Target, the guanine nucleotide exchange factor MSS4: MAECDTKNDPSEQNDFSEDGKNRTKIFCERCSSLVLLPKSAMYCKSEFFMPHMKKKKEGLDSNGEKLSDFWKVGDMFTFENVGFCNTVDNIKYLVCADCEVGPIGWHDISDKTAYYIALDRVVHKD

Starting minibinder, 63 residues: QPIYIPEGHEALLLKKDIAKKIFKRFRGKNLALVYEENGYYDLIFNEKTAKEIKELAKELINQ

Co-folded model of the target and the binder:
């Protein structure tokens, strides 16, 4: 279960948040394409297993890491640049649409209002 | 297991290279890509943009 909207707990805040939303633009680490505009996503603290990043055509890595910090978006069209792929147990992983490297995020297809981008897999820049 | 497509939006199944060209041309116009198999992508877009997208798709397919 993801716990979102942590703006009222200073120990849960990060340097990239303002009022629980992303303060900065968010970019792909590999090709610098814009993924999200400022103030378009809510910070969530949740634990989720994320396969290691690879080109989409290479398939999902069976190895990965648990990540705990995510930007939650309520609408797939809020993204400037993502593709949805690689369904595993109702999870579609998100990749950068330009370079097709990921996963940078995840979406559970049973929850139509939640799309997640991992803070540790993207670049925050003004 | 299909992704939900919101009301007022359409999907168009296109070969990978065509879908990506259209996606880049209409960046900022609320498009999404869903990767399918065998070199095809679903391009998802608002119905208000559909005429322009379909016209460009026809041009690119006929090249």

The site centers on a target strand, where Phe84 makes backbone hydrogen bonds with binder Leu33 and Tyr35. On one side, target Met76 and Phe77 form a hydrophobic patch that meets binder Ile3, Pro6, His9, Asn30, Ala32 and Ile44. On the other, target Asp98 and Glu100 form salt bridges with binder Arg27 and Lys20, respectively. All structures and binding effects here come from computation rather than experiment.

The first step, F23I/I44A, gives a far poorer predicted binder, with no reliable bound structure. Binder Phe23 originally grazes target Glu80, Asn81, Val82 and Ala97, while binder Ile44 rests against target Phe77. Shrinking both may weaken the interface or the binder's own core. The starting design remains the running best.

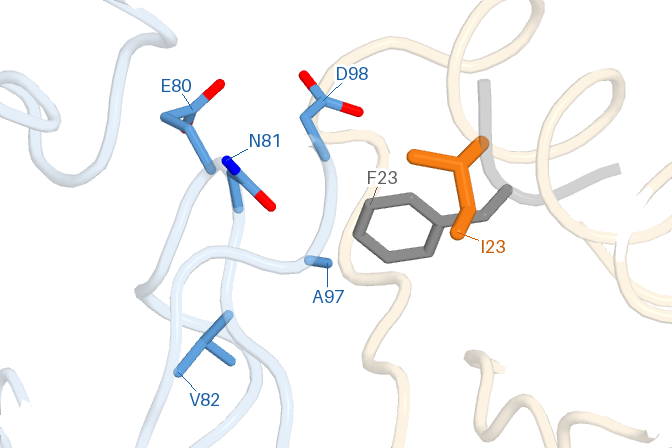
F23I near target Glu80, Asn81, Val82, Ala97 and Asp98, with the old side chain gray, the new one orange and target residues blue. Dashes in these pictures mark polar contacts in a single prediction; a bond that most other predictions lack is treated as absent in the text.

I3L/L33I is computed to be favorable and becomes the running best. Binder Leu3 keeps the contacts with target Met76, Phe84 and Lys92 but drops His107, and binder Ile33 preserves the backbone pairing. Elsewhere, binder Glu37 gains a hydrogen bond to target Asn86. These small shifts don't reveal which substitution matters.

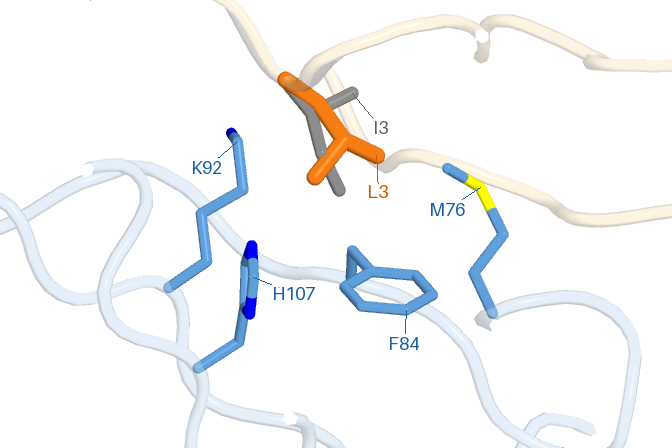
I3L beside target Met76, Phe84, Lys92 and His107.

Q1Y/N30Y underperforms in silico and is dropped. Binder residue 1 trades packing against target Ile109 for a backbone hydrogen bond to target Thr87. Binder Tyr30 only brushes target Phe77, where asparagine sat snugly, so both larger side chains seem to cost packing.

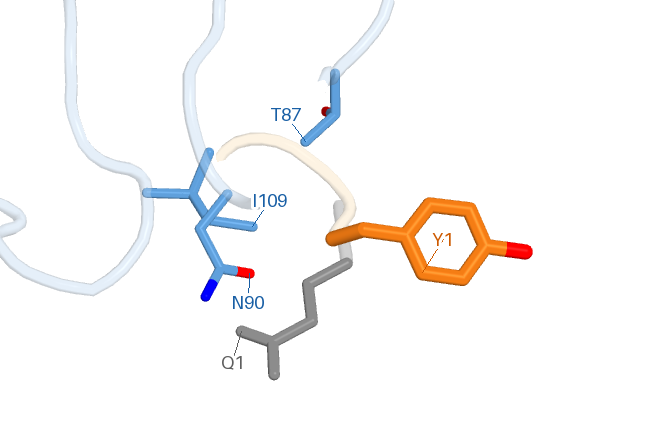
Q1Y with target Thr87, Asn90 and Ile109.

Q1N/H9Y/Y35M is predicted to bind better, and all three substitutions carry forward. Binder Asn1 has only a glancing contact with target Ile109, and binder Tyr9 takes over histidine's place against target Phe77. Binder Met35 keeps the backbone pairing but shifts its packing from target Phe84 and Cys85 to Ala97 and Glu100.

Binder Lys20 also gains hydrogen bonds to the backbone of target Ala97 and Asp98, and binder Phe23 settles against target Asn81, while binder Val34 and Glu37 lose contacts. Flexible methionine may let the binder's helix sit closer, though its effect isn't isolated.

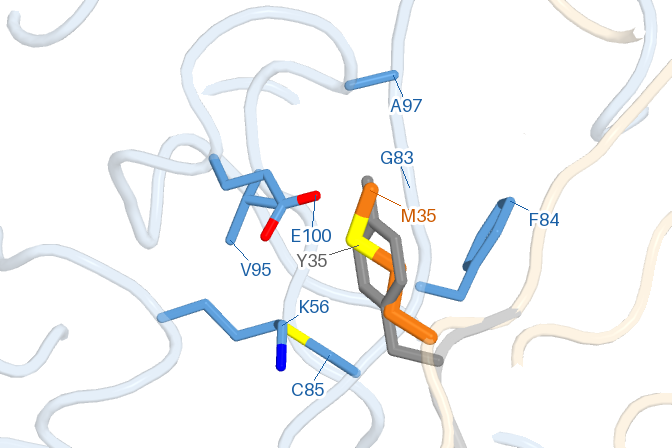
Y35M among target Lys56, Gly83, Phe84, Cys85, Val95, Ala97 and Glu100.

I5V/N30G is computed to be neutral and isn't kept. Binder residue 5 loses a faint touch on target Met76, and binder Gly30 scarcely reaches target Phe77. Neither original side chain appears essential.

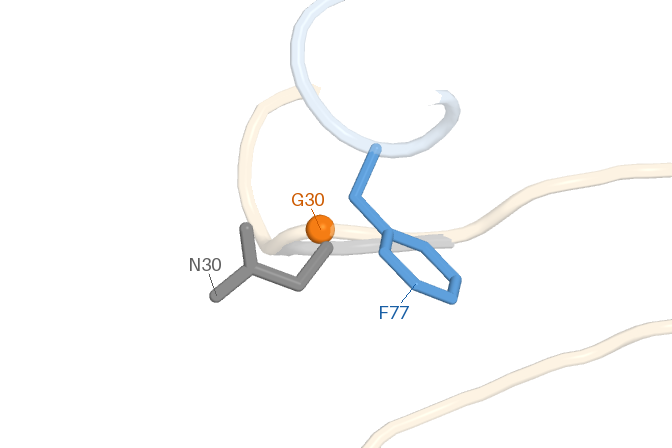
N30G next to target Phe77.

P6V/N30F/Y41K is expected to hurt badly and is discarded. No dependable complex emerges, leaving only the old contacts to go on. Binder Pro6 and Asn30 lie against target Phe77, while binder Tyr41 packs against target Lys56 and Glu100 and hydrogen-bonds to the latter. Lysine could pair with that glutamate, but it lacks the ring and may be repelled by target Lys56.

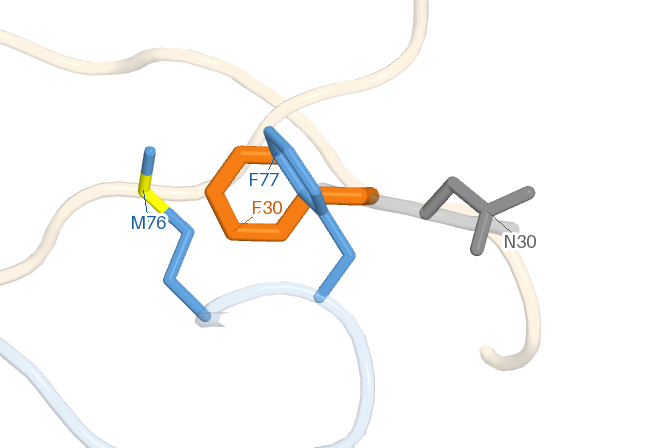
N30F, with the variant laid onto the earlier design's pose, near target Met76 and Phe77.

Y4L/Y9N is predicted to bind worse, so the running best stands. Binder residue 4 moves from target Lys112 to Lys92, and binder Asn9 still meets target Phe77. However, binder Leu3 leaves target Phe84 and Lys92, and binder Pro6 leaves target Phe77. One or both tyrosines may hold the binder's N-terminal segment in place.

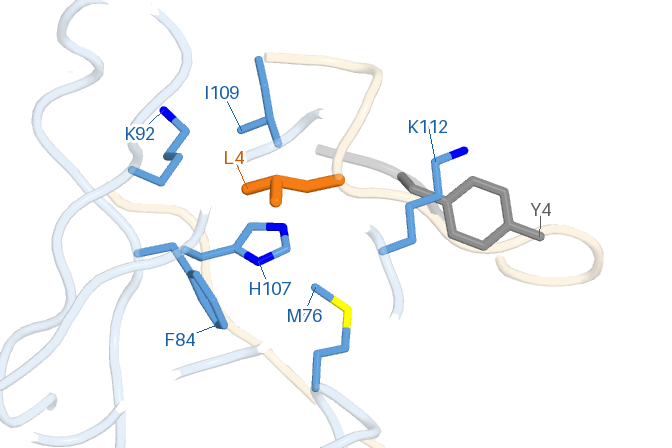
Y4L with target Met76, Phe84, Lys92, His107, Ile109 and Lys112.

With L3I/N30G, predicted binding is about unchanged, and the pair is set aside. Binder Ile3 keeps leucine's contacts and regains target His107, while binder Gly30 again loosens the contact with target Phe77. The two isomers look roughly interchangeable at binder position 3.

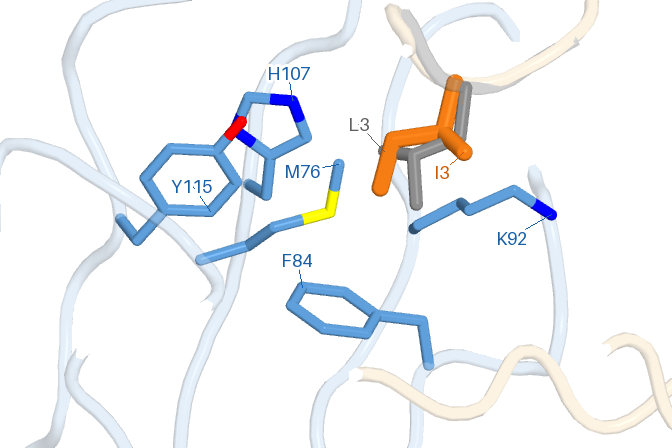
L3I among target Met76, Phe84, Lys92, His107 and Tyr115.

K20Y/G28N is computed to be unfavorable and is rejected. Binder Tyr20 hydrogen-bonds to target Ala97 and Glu100, but lysine's salt bridge to target Glu100 and its bond to the Asp98 backbone are gone. Binder Tyr41 also stops packing against that glutamate. A new hydrogen bond from binder Asn28 to target Glu80 doesn't compensate, suggesting that this acidic region prefers a positive partner.

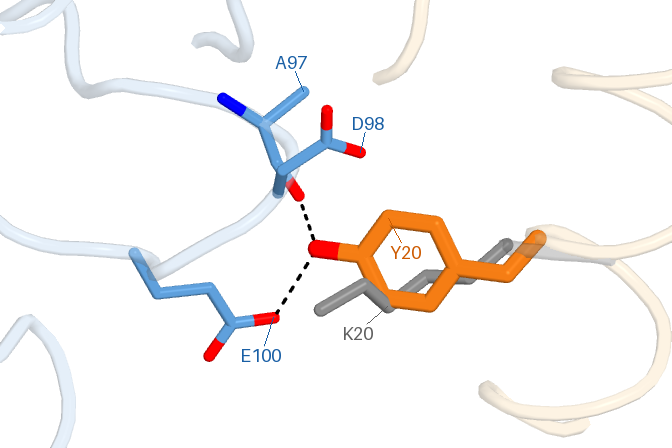
K20Y facing target Ala97, Asp98 and Glu100.

L3Y/R27E roughly ties the running best in silico and isn't adopted. Binder Tyr3 leaves target Met76, Phe84 and Lys92 for Ile109. Binder Glu27 gives up the salt bridge to target Asp98 and sits near the like-charged Glu80. New hydrogen bonds may offset this, running from binder Glu27, Asn30 and Glu37 to target Asn81, the Phe77 backbone and Asn86, respectively.

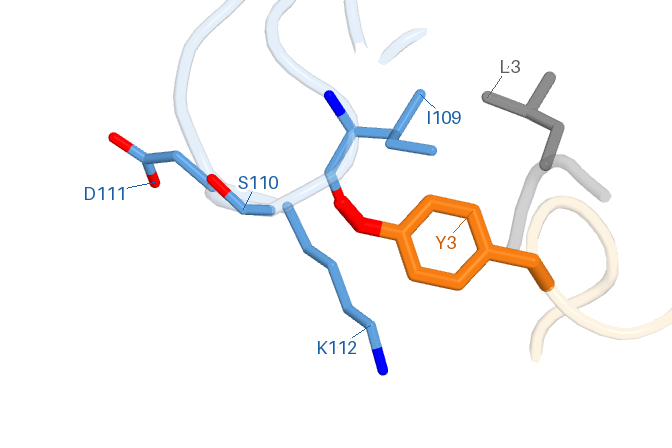
L3Y, with the old binder laid onto the new pose, near target Ile109, Ser110, Asp111 and Lys112.

F23M/L31F/Y41D makes a poorer predicted binder and goes no further. Binder Met23 holds target Ala97 but loses Asn81, binder Phe31 only skims target Phe77 and Phe79, and binder Asn30 slips off target Phe77. Binder Asp41 retains none of tyrosine's contacts with target Lys56 and Glu100. A short acid plausibly suits that spot poorly, although the other substitutions may contribute.

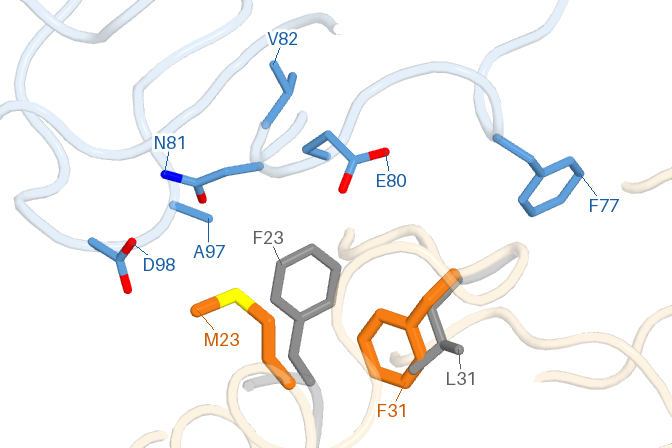
F23M and L31F with target Phe77, Glu80, Asn81, Val82, Ala97 and Asp98.

I5V/K16E/N30G is expected to make little difference, and the running best stays. Binder positions 5 and 30 behave as before. Binder Glu16 loses lysine's salt bridge to target Glu100, while binder Glu37 regains its bond to target Asn86. That bridge seems dispensable, perhaps because binder Lys20 already pairs with the same glutamate.

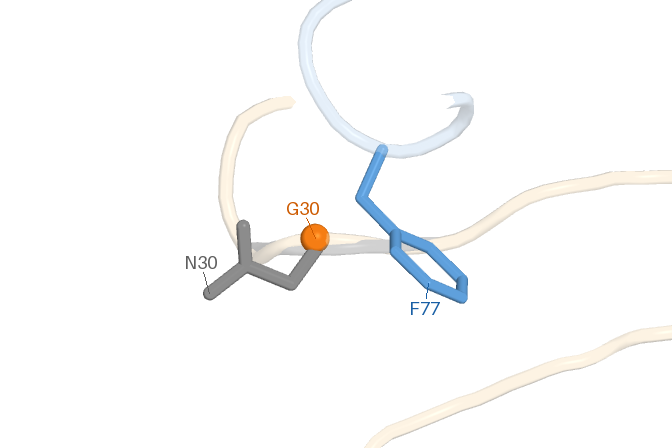
N30G beside target Phe77.

N1Q/L3I/M35K is predicted to bind far worse and is dropped. Binder residue 1 stays marginal, and binder Ile3 makes its previously tolerated contacts, so suspicion falls on M35K. Binder Lys35 keeps the backbone pairing but packs only against target Cys85, abandoning Lys56, Gly83, Val95, Ala97 and Glu100. Binder Phe23 and Tyr41 lose some packing too. A positive charge probably fits badly in this partly hydrophobic spot beside target Lys56.

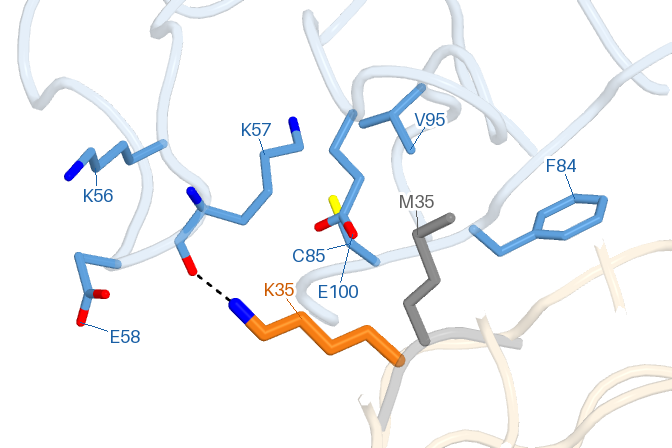
M35K among target Lys56, Lys57, Glu58, Phe84, Cys85, Val95 and Glu100.

E37D/N46D outperforms the running best in silico and replaces it. Binder Glu37 had no lasting contact, whereas the Asp37 backbone hydrogen-bonds to target Lys56. Binder Met35 switches from packing to a backbone hydrogen bond with that lysine, and binder Glu36 and Arg27 gain packing against target Cys85 and Asn81, respectively. Binder residue 46 stays off the interface. A better-seated loop is a plausible explanation, but the substitutions aren't tested separately.

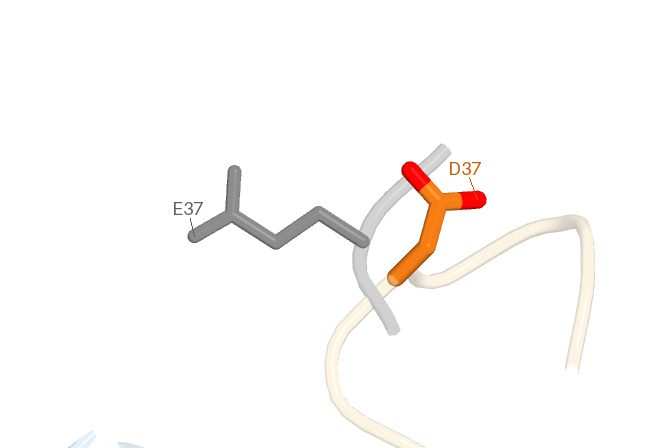
E37D, with no target residue close enough to be drawn.

N30F/A32M/N38D is expected to hurt and isn't kept. Binder Met32 reaches beyond target Met76 and Phe77 to Val82, Gly83 and Phe84, while binder Phe30 hardly meets target Phe77. Binder Asp38 forms a salt bridge with target Lys56 but leaves Lys57. Meanwhile, binder Arg27 and Glu36 lose hydrogen bonds to the target backbone, and binder Met35 loses target Gly83. The added bulk may be displacing its neighbors.

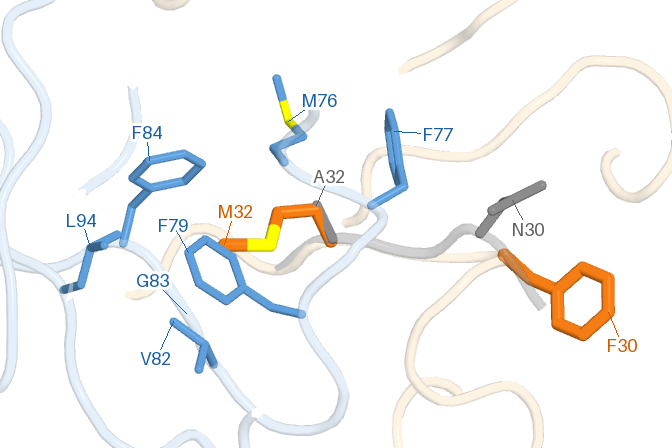
A32M and N30F with target Met76, Phe77, Phe79, Val82, Gly83, Phe84 and Leu94.

L3K/I33S is computed to be strongly unfavorable and is discarded, with no trustworthy pose to inspect. Binder Leu3 had packed against target Phe84 and Lys92, where lysine could meet repulsion. Serine favors strands less than isoleucine does, so it may undermine the pairing of binder residue 33 with target Phe84.

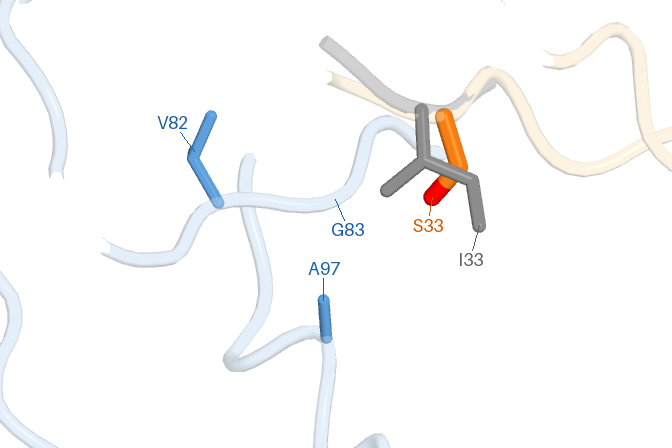
I33S near target Val82, Gly83 and Ala97.

P6T/R27I underperforms in silico, leaving the running best in place. Binder Thr6 loses proline's contact with target Phe77. Binder Ile27 still touches target Glu80 but cannot reproduce arginine's hydrogen bond there or its salt bridge to target Asp98. Binder Lys24 picks up that bridge, while binder Asn1 and Phe23 lose contacts. Since R27E was tolerated in another pairing, charge loss alone is a doubtful explanation.

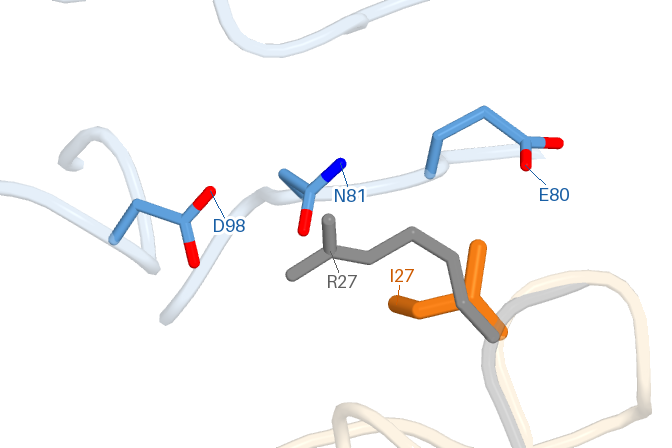
R27I facing target Glu80, Asn81 and Asp98.

M35T/E36M yields a much poorer predicted binder and is rejected. Binder Thr35 adds a hydrogen bond to the target Phe84 backbone but no longer packs against target Gly83, Ala97 or Glu100. Binder Met36 makes just a backbone bond to target Lys56, giving up glutamate's hydrogen bonds to target Asn86 and Thr87 and its salt bridge with Lys92. New salt bridges from binder Lys16 and Asp37 apparently cannot cover these losses.

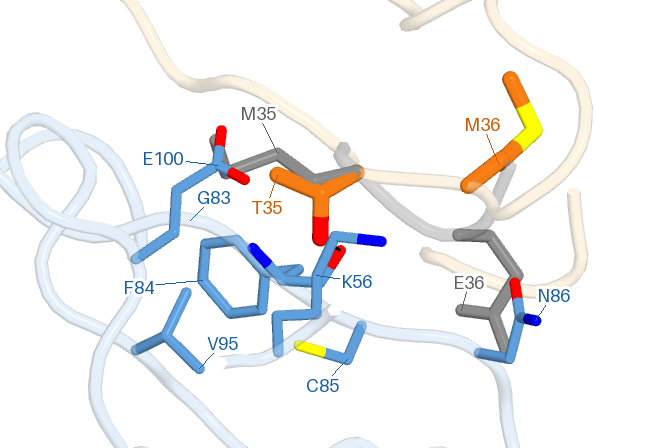
M35T and E36M with target Lys56, Gly83, Phe84, Cys85, Asn86, Val95 and Glu100.

The overall best carries Q1N/I3L/H9Y/L33I/Y35M/E37D/N46D and is predicted to bind far better than the start: NPLYIPEGYEALLLKKDIAKKIFKRFRGKNLAIVMEDNGYYDLIFDEKTAKEIKELAKELINQ

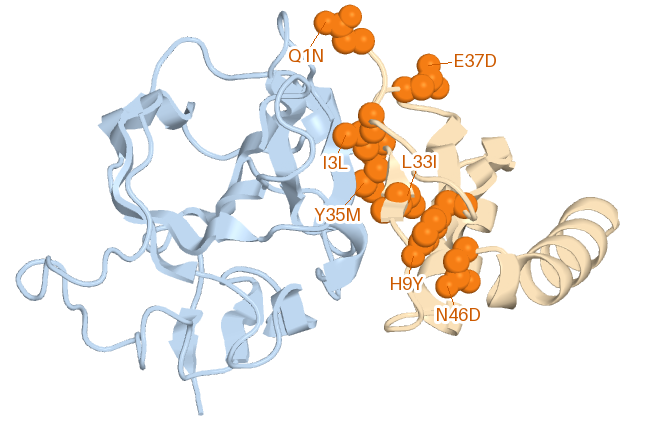
The whole final complex, with the target pale blue, the binder pale orange and side chains that differ from the start as orange spheres.

For MSS4, the predictions favor backbone pairing of binder positions 33 and 35 with target Phe84, using a branched hydrophobe at 33 and a long, flexible, uncharged side chain such as methionine at 35. Binder Glu36 ties the following loop to target Asn86, Thr87 and Lys92, while binder Asp37 and Asn38 engage target Lys56. The target's hydrophobic surface around Phe77 and Phe84 is covered by binder Leu3, Pro6, Tyr9, a small Ala32 and Ile44. On the acidic side, the favored binder residues are a positive Lys20 for target Glu100, with aromatic Phe23 and Tyr41 nearby. The case for binder Arg27 is less firm, and binder positions 5 and 16 tolerate the substitutions tried.

Because substitutions always come in groups, these preferences are inferences. The predictions disfavor variants with aromatics at binder position 30, extra bulk at 32, serine at 33, lysine or threonine at 35, or a charge at 41.